# Antibody mutations against the tyrocidine synthase 2 carrier domain

The target was the carrier domain of tyrocidine synthase 2 from Brevibacillus parabrevis.

Target sequence: APTTELEQKLVAIWEQILGVSPIGIQDHFFTLGGHSLKAIQLISRIQKECQADVPLRVLFEQPTIQALAAYVEGGE

Starting Fv, numbered sequentially along each chain: VH: EVQLVQSGAEVKKPGESLKISCKGSGYTFTDHSIGWVRQMPGKGLEWMGIIFIRRSYTRYSPSFQGQVTISADKSITTAYLQWSSLKASDTAMYYCAREELTENGAALDLWGQGTLVTVSS VL: DIVMTQTPLSSPVTLGQPASISCRSSQSLLNVNGVNQVSWLQQRPGQPPRLLIYEASNRFSGVPDRFSGSGAGTDFTLKISRVEAEDVGVYYCMQNLQYPDTFGGGTKVEIK

This is the structural model for those sequences.
Amino acid sequence: APTTELEQKLVAIWEQILGVSPIGIQDHFFTLGGHSLKAIQLISRIQKECQADVPLRVLFEQPTIQALAAYVEGGE
Amino acid sequence: EVQLVQSGAEVKKPGESLKISCKGSGYTFTDHSIGWVRQMPGKGLEWMGIIFIRRSYTRYSPSFQGQVTISADKSITTAYLQWSSLKASDTAMYYCAREELTENGAALDLWGQGTLVTVSS
Amino acid sequence: DIVMTQTPLSSPVTLGQPASISCRSSQSLLNVNGVNQVSWLQQRPGQPPRLLIYEASNRFSGVPDRFSGSGAGTDFTLKISRVEAEDVGVYYCMQNLQYPDTFGGGTKVEIK
Repeated sequence: APTTELEQKLVAIWEQILGVSPIGIQDHFFTLGGHSLKAIQLISRIQKECQADVPLRVLFEQPTIQALAAYVEGGE
Repeated sequence: EVQLVQSGAEVKKPGESLKISCKGSGYTFTDHSIGWVRQMPGKGLEWMGIIFIRRSYTRYSPSFQGQVTISADKSITTAYLQWSSLKASDTAMYYCAREELTENGAALDLWGQGTLVTVSS
Repeated sequence: DIVMTQTPLSSPVTLGQPASISCRSSQSLLNVNGVNQVSWLQQRPGQPPRLLIYEASNRFSGVPDRFSGSGAGTDFTLKISRVEAEDVGVYYCMQNLQYPDTFGGGTKVEIK
């Protein structure tokens, strides 16, 4: 379950992009129906909501909310 | 048909509470977000905040944080804007608008007809 | 907050002639996908705003082709190639790059 404000933002974004709920913070974006177009939409929405620039490669390499939250918080 | 229908005009006194509504129809309400926009008499547009319907996650403009509450009832496909204690300076037209995902971003593609709120003693 | 500055404040136009509205942002509106996140809205007298242009240059469904948007980075333009009577109203730019969304101050288009 999401426990931080950033994780809550990311869950909301993922649920909107993927059209499914609930989504856990360790669920895989691509297993839940994500693909390249939705990944592009996802990173633009993360920029809008979180003001964070997440490269597509980060999502493909570590495709969970937990990993993305760590990336955003770590400034990677 | 795809539309947002807002509740009717309100005339209130300072200190009273108010909850206005925005009902979405003709689309999957939970797949979208609803934003609220204020237009003071004779003035431009001000973004107040947004609710991501599916999880009921809200984001407020800093100017409106703590001044209003945005909420939704998914079962009747309705979003709300509410005040606990109105001020005369809250007199304005209030619009709801749907935020739609585009291929590379987002846009406010559907607007309600507006709710005029008049607050006077 | 991203500041959006519109010019002119008022644009009186002879029927059938072009109109051009400028919008400048306080920072680049280019997003992580390389797309400018700016929209143009029309508000006819007594009506709610409606979307005309999104992502700087994409015409929204049902919007006549006399409306066009252009620009990049911090400078954006809305053009109406031949102003018609129903085009009277106030036009706003808005940035969609980051919350809070912000609007330009508006440009009133009127027939002279």

All structures and effects on binding were computed with a model, and none was measured.

## The VH loops and VL CDR3

VH Asp31Gln/Tyr57Lys with VL Asn96Trp was predicted to bind far worse than the starting design. VH Tyr57 had rested on target Lys9 and Ala12 and hydrogen-bonded to Glu49, VL Asn96 had made a backbone hydrogen bond to target Lys48, and VH Asp31 had only grazed the target. A lysine near target Lys9 may have been repelled, but the mutant could not be placed reliably.

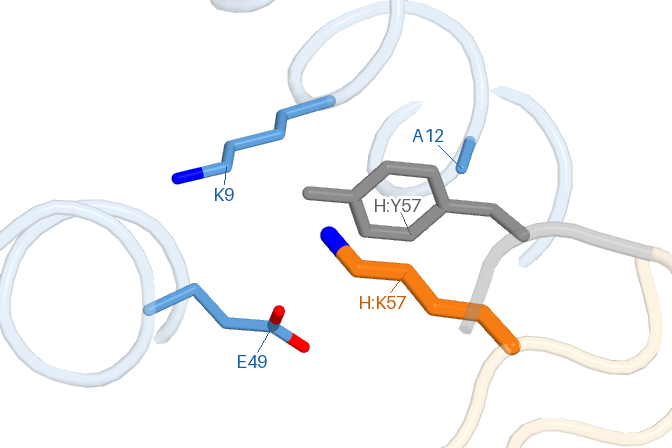
VH Tyr57Lys, with the old side chain in gray, the new one in orange and target Lys9, Ala12 and Glu49 in blue. The close-ups each come from a single predicted structure, whose polar contacts are dashed; some don't hold up in repeat predictions, and the text doesn't count them.

VH Ser33Trp/Leu101Ile was predicted to be harmless but no help, and was not kept. Both positions had been marginal contacts. The tryptophan now hydrogen-bonded to target Gln16, and the isoleucine lay against target Gln16, Ile17, Gln41 and Arg45. Packing lost in VH CDR2 may have offset these gains.

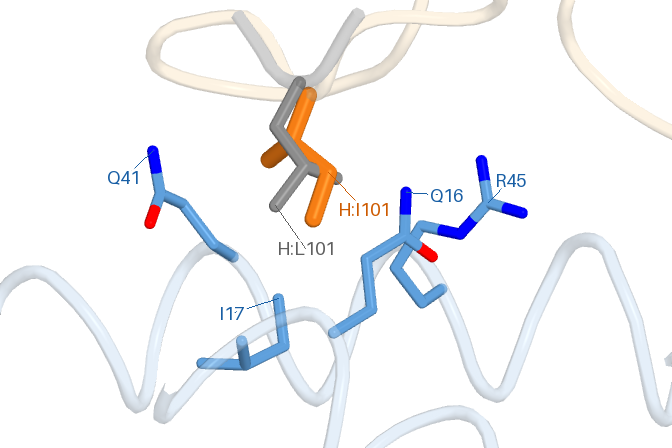
VH Leu101Ile with target Gln16, Ile17, Gln41 and Arg45.

Combining VH Arg55Leu/Gly105Tyr with VL Leu97Asp was predicted to impair binding severely, leaving no dependable pose. Leucine could not reproduce the salt bridge from VH Arg55 to target Glu15. The other mutations added bulk or charge at lightly touching positions, so any of the three could have been responsible.

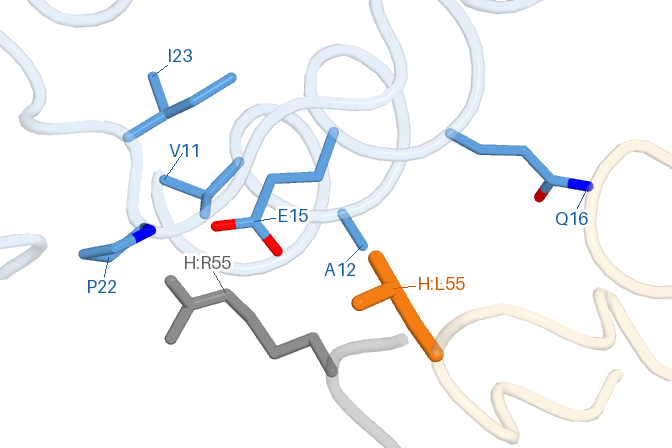
VH Arg55Leu with target Val11, Ala12, Glu15 and Gln16.

VH Arg54Tyr/Arg55Phe was also predicted to bind far worse. Both arginines had contacted target Glu15, and neutral rings probably suited that acidic patch poorly. The mutant's own contacts were too uncertain to interpret.

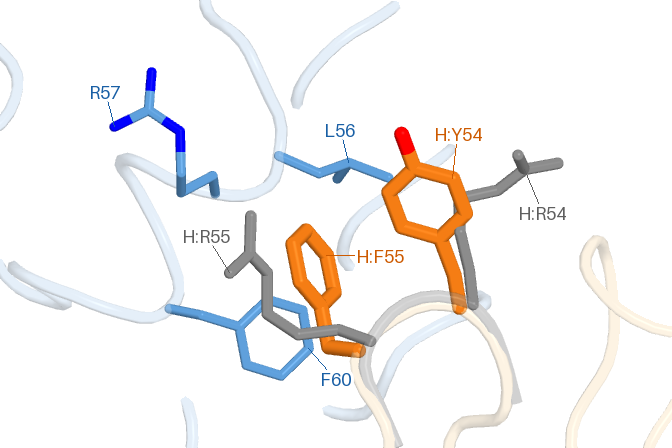
VH Arg54Tyr/Arg55Phe, with the old binder laid onto the new pose, beside target Leu56, Arg57 and Phe60.

## VL CDR1 and VH CDR2

VH Arg59Ala with VL Val32Trp was predicted to be harmful, though with some doubt. Alanine gave up a salt bridge and a hydrogen bond to target Glu49. The tryptophan kept valine's contact with target Ile43 and reached Ile40 and Ser44, but neighboring VL Asn33 lost its hold on target Ile40.

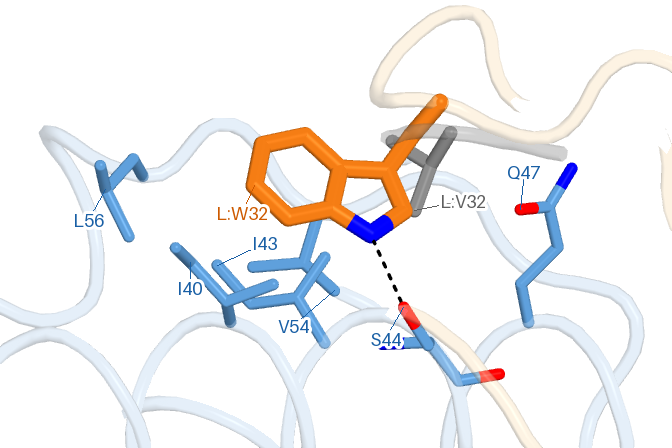
VL Val32Trp with target Ile40, Ile43, Ser44 and Gln47.

Predicted binding hardly moved with VH Phe52His and VL Asn33Phe, so the starting design remained the incumbent. Histidine exchanged packing against target Ala12 and Arg45 for a hydrogen bond to Glu49. Phenylalanine made the opposite trade, losing a bond to the target Ile40 backbone while covering hydrophobic Ile40, Ile43 and Leu56.

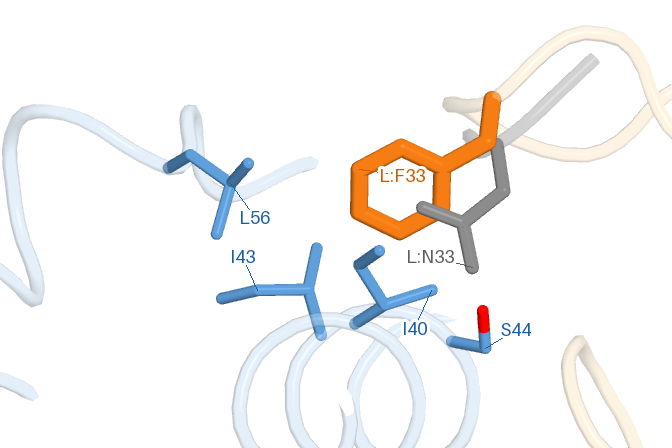
VL Asn33Phe with target Ile40, Ile43, Ser44 and Leu56.

## VH CDR2 and the loops around target Arg45, Lys48 and Glu49

VH Tyr57Phe with VL Tyr99Gly was predicted to improve binding and became the incumbent. VH Phe57 still lay against target Lys9 and Ala12 but lost Glu49, while VL Gly99 retained only a backbone-to-backbone hydrogen bond with target Lys48. These losses did not explain the gain. The antibody may have settled differently, since VH Phe52 picked up target Ile13 and Gln16.

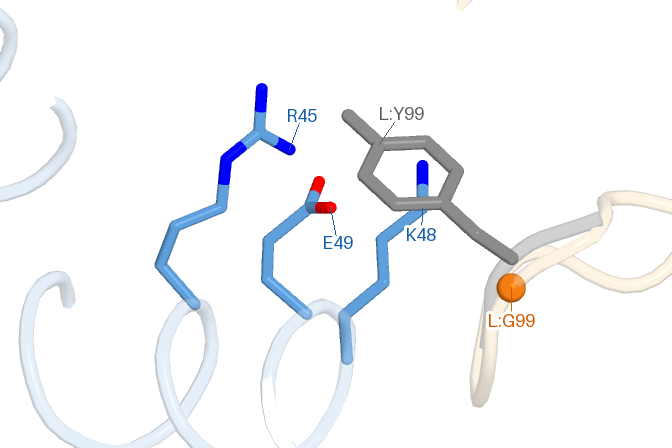
VL Tyr99Gly with target Arg45, Lys48 and Glu49.

On that background, VH Arg55Tyr with VL Asn96Gln was predicted to be very harmful, and no reliable complex emerged. VH Arg55 had covered target Val11 and Ala12 and paired with Glu15, whereas VL Asn96 had only brushed target Lys48. The arginine replacement was therefore the likelier cause, although it was not tested alone.

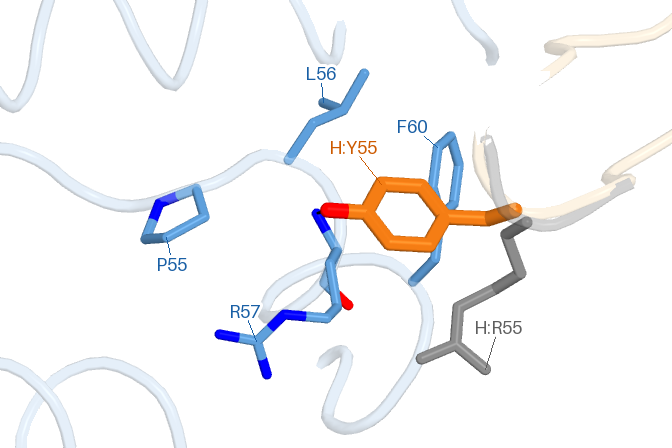
VH Arg55Tyr, with the old binder laid onto the new pose, beside target Pro55, Leu56, Arg57 and Phe60.

The mutant carrying VH Phe52Tyr and VL Gly99Arg was predicted to bind far better, and both mutations were carried forward. The VH ring stayed against target Gln16 and Glu49, and its new hydroxyl allowed hydrogen bonds to Arg45 and Glu49. VL Arg99 kept glycine's backbone bond, lay along target Lys48 and formed a salt bridge with Glu49. Together these gains apparently outweighed placing a positive charge near target Arg45 and Lys48.

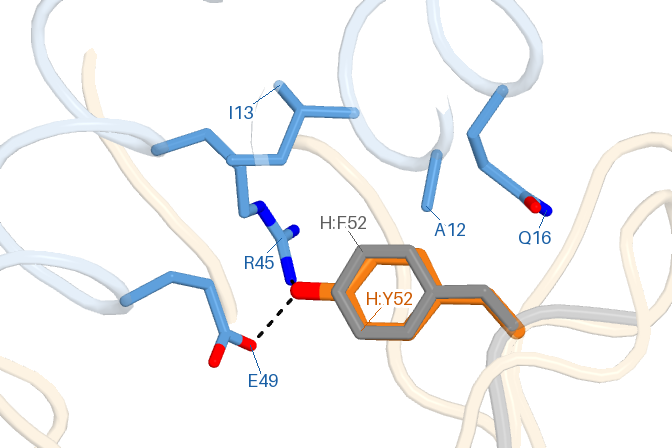
VH Phe52Tyr with target Ala12, Ile13, Gln16, Arg45 and Glu49.

VH Phe57Tyr/Ala106Asp was predicted to be helpful and replaced the incumbent. The restored tyrosine met target Lys9 and Ala12 just as phenylalanine had. Where alanine had scarcely reached target Arg45, aspartate formed salt bridges with both Arg45 and Lys48, making charge pairing the more plausible source of the gain.

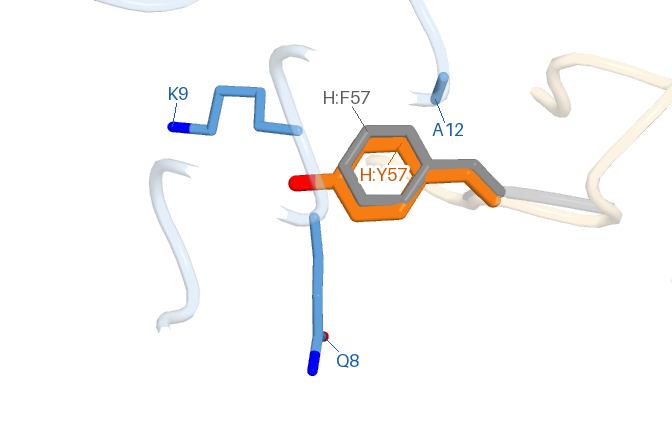
VH Phe57Tyr with target Gln8, Lys9 and Ala12.

A large impairment of binding was predicted for VH Tyr57Thr with VL Val32Asn/Asp101Trp. This removed the ring over target Lys9 and Ala12, a nonpolar contact with Ile43 and a salt bridge to Lys48. Without a trustworthy pose, the loss could not be traced to any one mutation.

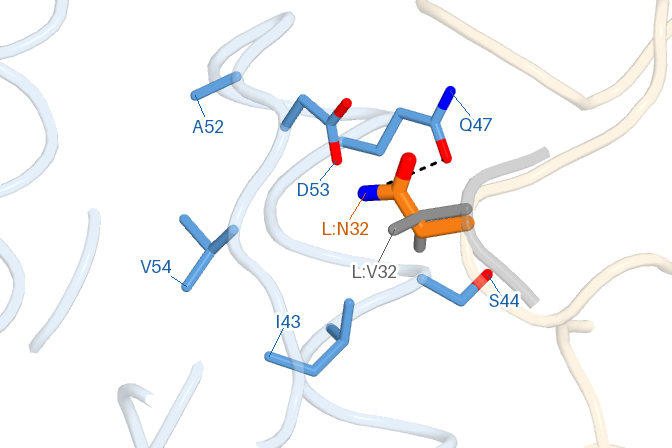
VL Val32Asn with target Ile43, Ser44, Gln47 and Asp53.

## The flanks near target Glu15 and Gln51

VH Tyr52Trp/Arg54Lys was predicted to bind worse than the incumbent. Tryptophan lay against target Ala12, Glu15 and Gln16, without tyrosine's hydrogen bonds to Arg45 and Glu49. Lysine merely skimmed target Gly19, where arginine had covered Glu15, Gly19 and Ser21. The missing hydrogen bonds offered a reasonable, unproven explanation.

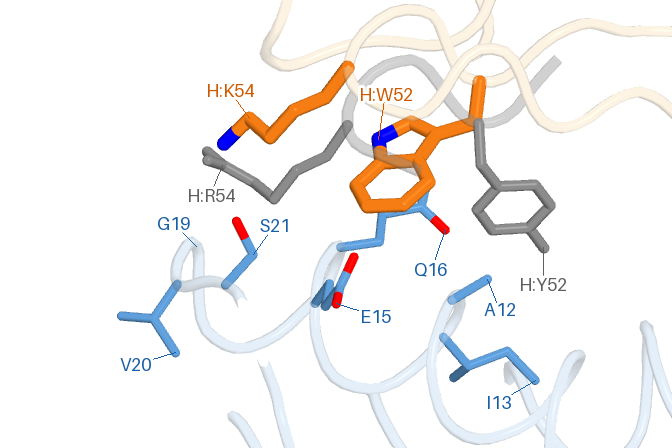
VH Tyr52Trp/Arg54Lys with target Ala12, Glu15, Gln16, Gly19 and Ser21.

VH Arg55Asn with VL Gln98Leu was predicted to leave binding about the same and was not adopted. Asparagine replaced the salt bridge to target Glu15 with a hydrogen bond and also bonded to the Ala12 backbone, suggesting that a neutral polar group could serve here. Leucine kept glutamine's contact with target Gln51 and added Gln47.

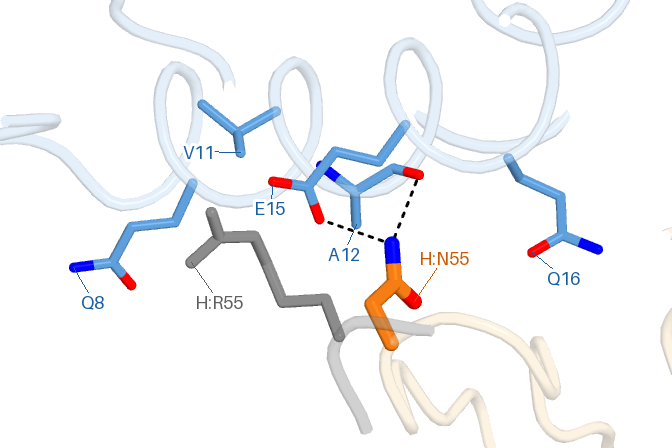
VH Arg55Asn with target Val11, Ala12, Glu15 and Gln16.

VH Arg54Gly with VL Gln98Leu/Asp101Glu was predicted to improve binding slightly and was kept. Glycine made no lasting contact, so the arginine's packing around target Glu15 appeared dispensable. Leucine again reached target Gln47 and Gln51, while the longer glutamate preserved the salt bridge to target Lys48 and also packed against it.

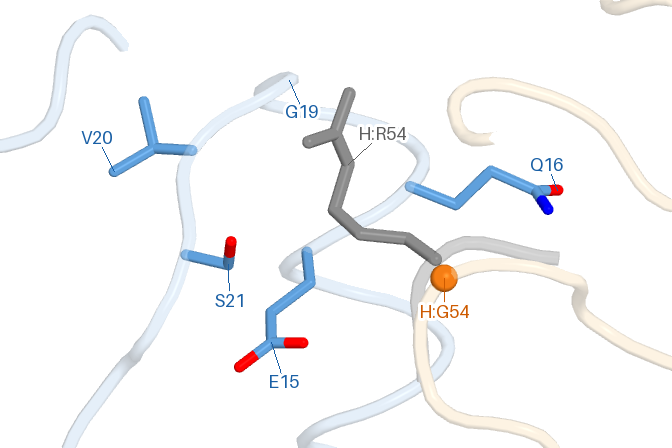
VH Arg54Gly with target Glu15, Gln16, Gly19 and Ser21.

## The interface as a whole

That mutant was the best overall, predicted to bind far better than the start through a confidently modelled interface. Its net mutations were VH Phe52Tyr/Arg54Gly/Ala106Asp and VL Gln98Leu/Tyr99Arg/Asp101Glu.

Final Fv: VH: EVQLVQSGAEVKKPGESLKISCKGSGYTFTDHSIGWVRQMPGKGLEWMGIIYIGRSYTRYSPSFQGQVTISADKSITTAYLQWSSLKASDTAMYYCAREELTENGDALDLWGQGTLVTVSS VL: DIVMTQTPLSSPVTLGQPASISCRSSQSLLNVNGVNQVSWLQQRPGQPPRLLIYEASNRFSGVPDRFSGSGAGTDFTLKISRVEAEDVGVYYCMQNLLRPETFGGGTKVEIK

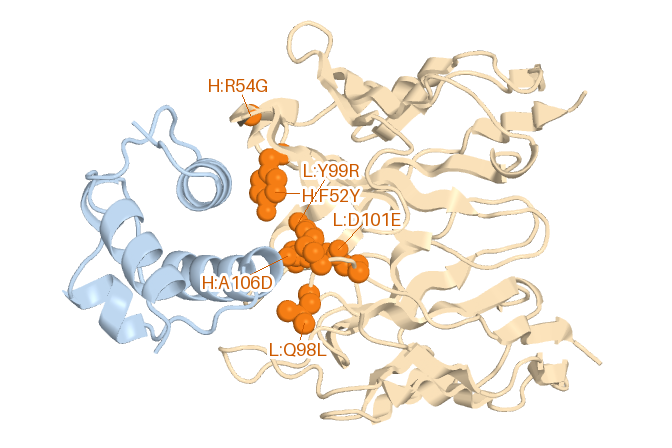
The final complex, with the target in pale blue, the binder in pale orange and side chains that differ from the start as orange spheres.

The predictions favored a binder that complemented the charged helical face formed by target Arg45, Lys48 and Glu49. Acidic side chains at VH 99, VH 106 and VL 101 met the basic patch, arginines at VH 59 and VL 99 paired with target Glu49, and VH Tyr52 hydrogen-bonded to both target Arg45 and Glu49. Around this center, they favored an aromatic ring at VH 57 and a polar partner for target Glu15, arginine or asparagine, at VH 55. VL Val32 and Asn33 covered target Ile40 and Ile43, where larger rings brought no evident benefit.

The choices to avoid, as modelled, were hydrophobic or aromatic residues at VH 55, nonaromatic ones at VH 57, tryptophan at VH 52 or VL 101, and probably removal of VH Arg59. Because every mutant combined several mutations, each of these preferences remained an inference.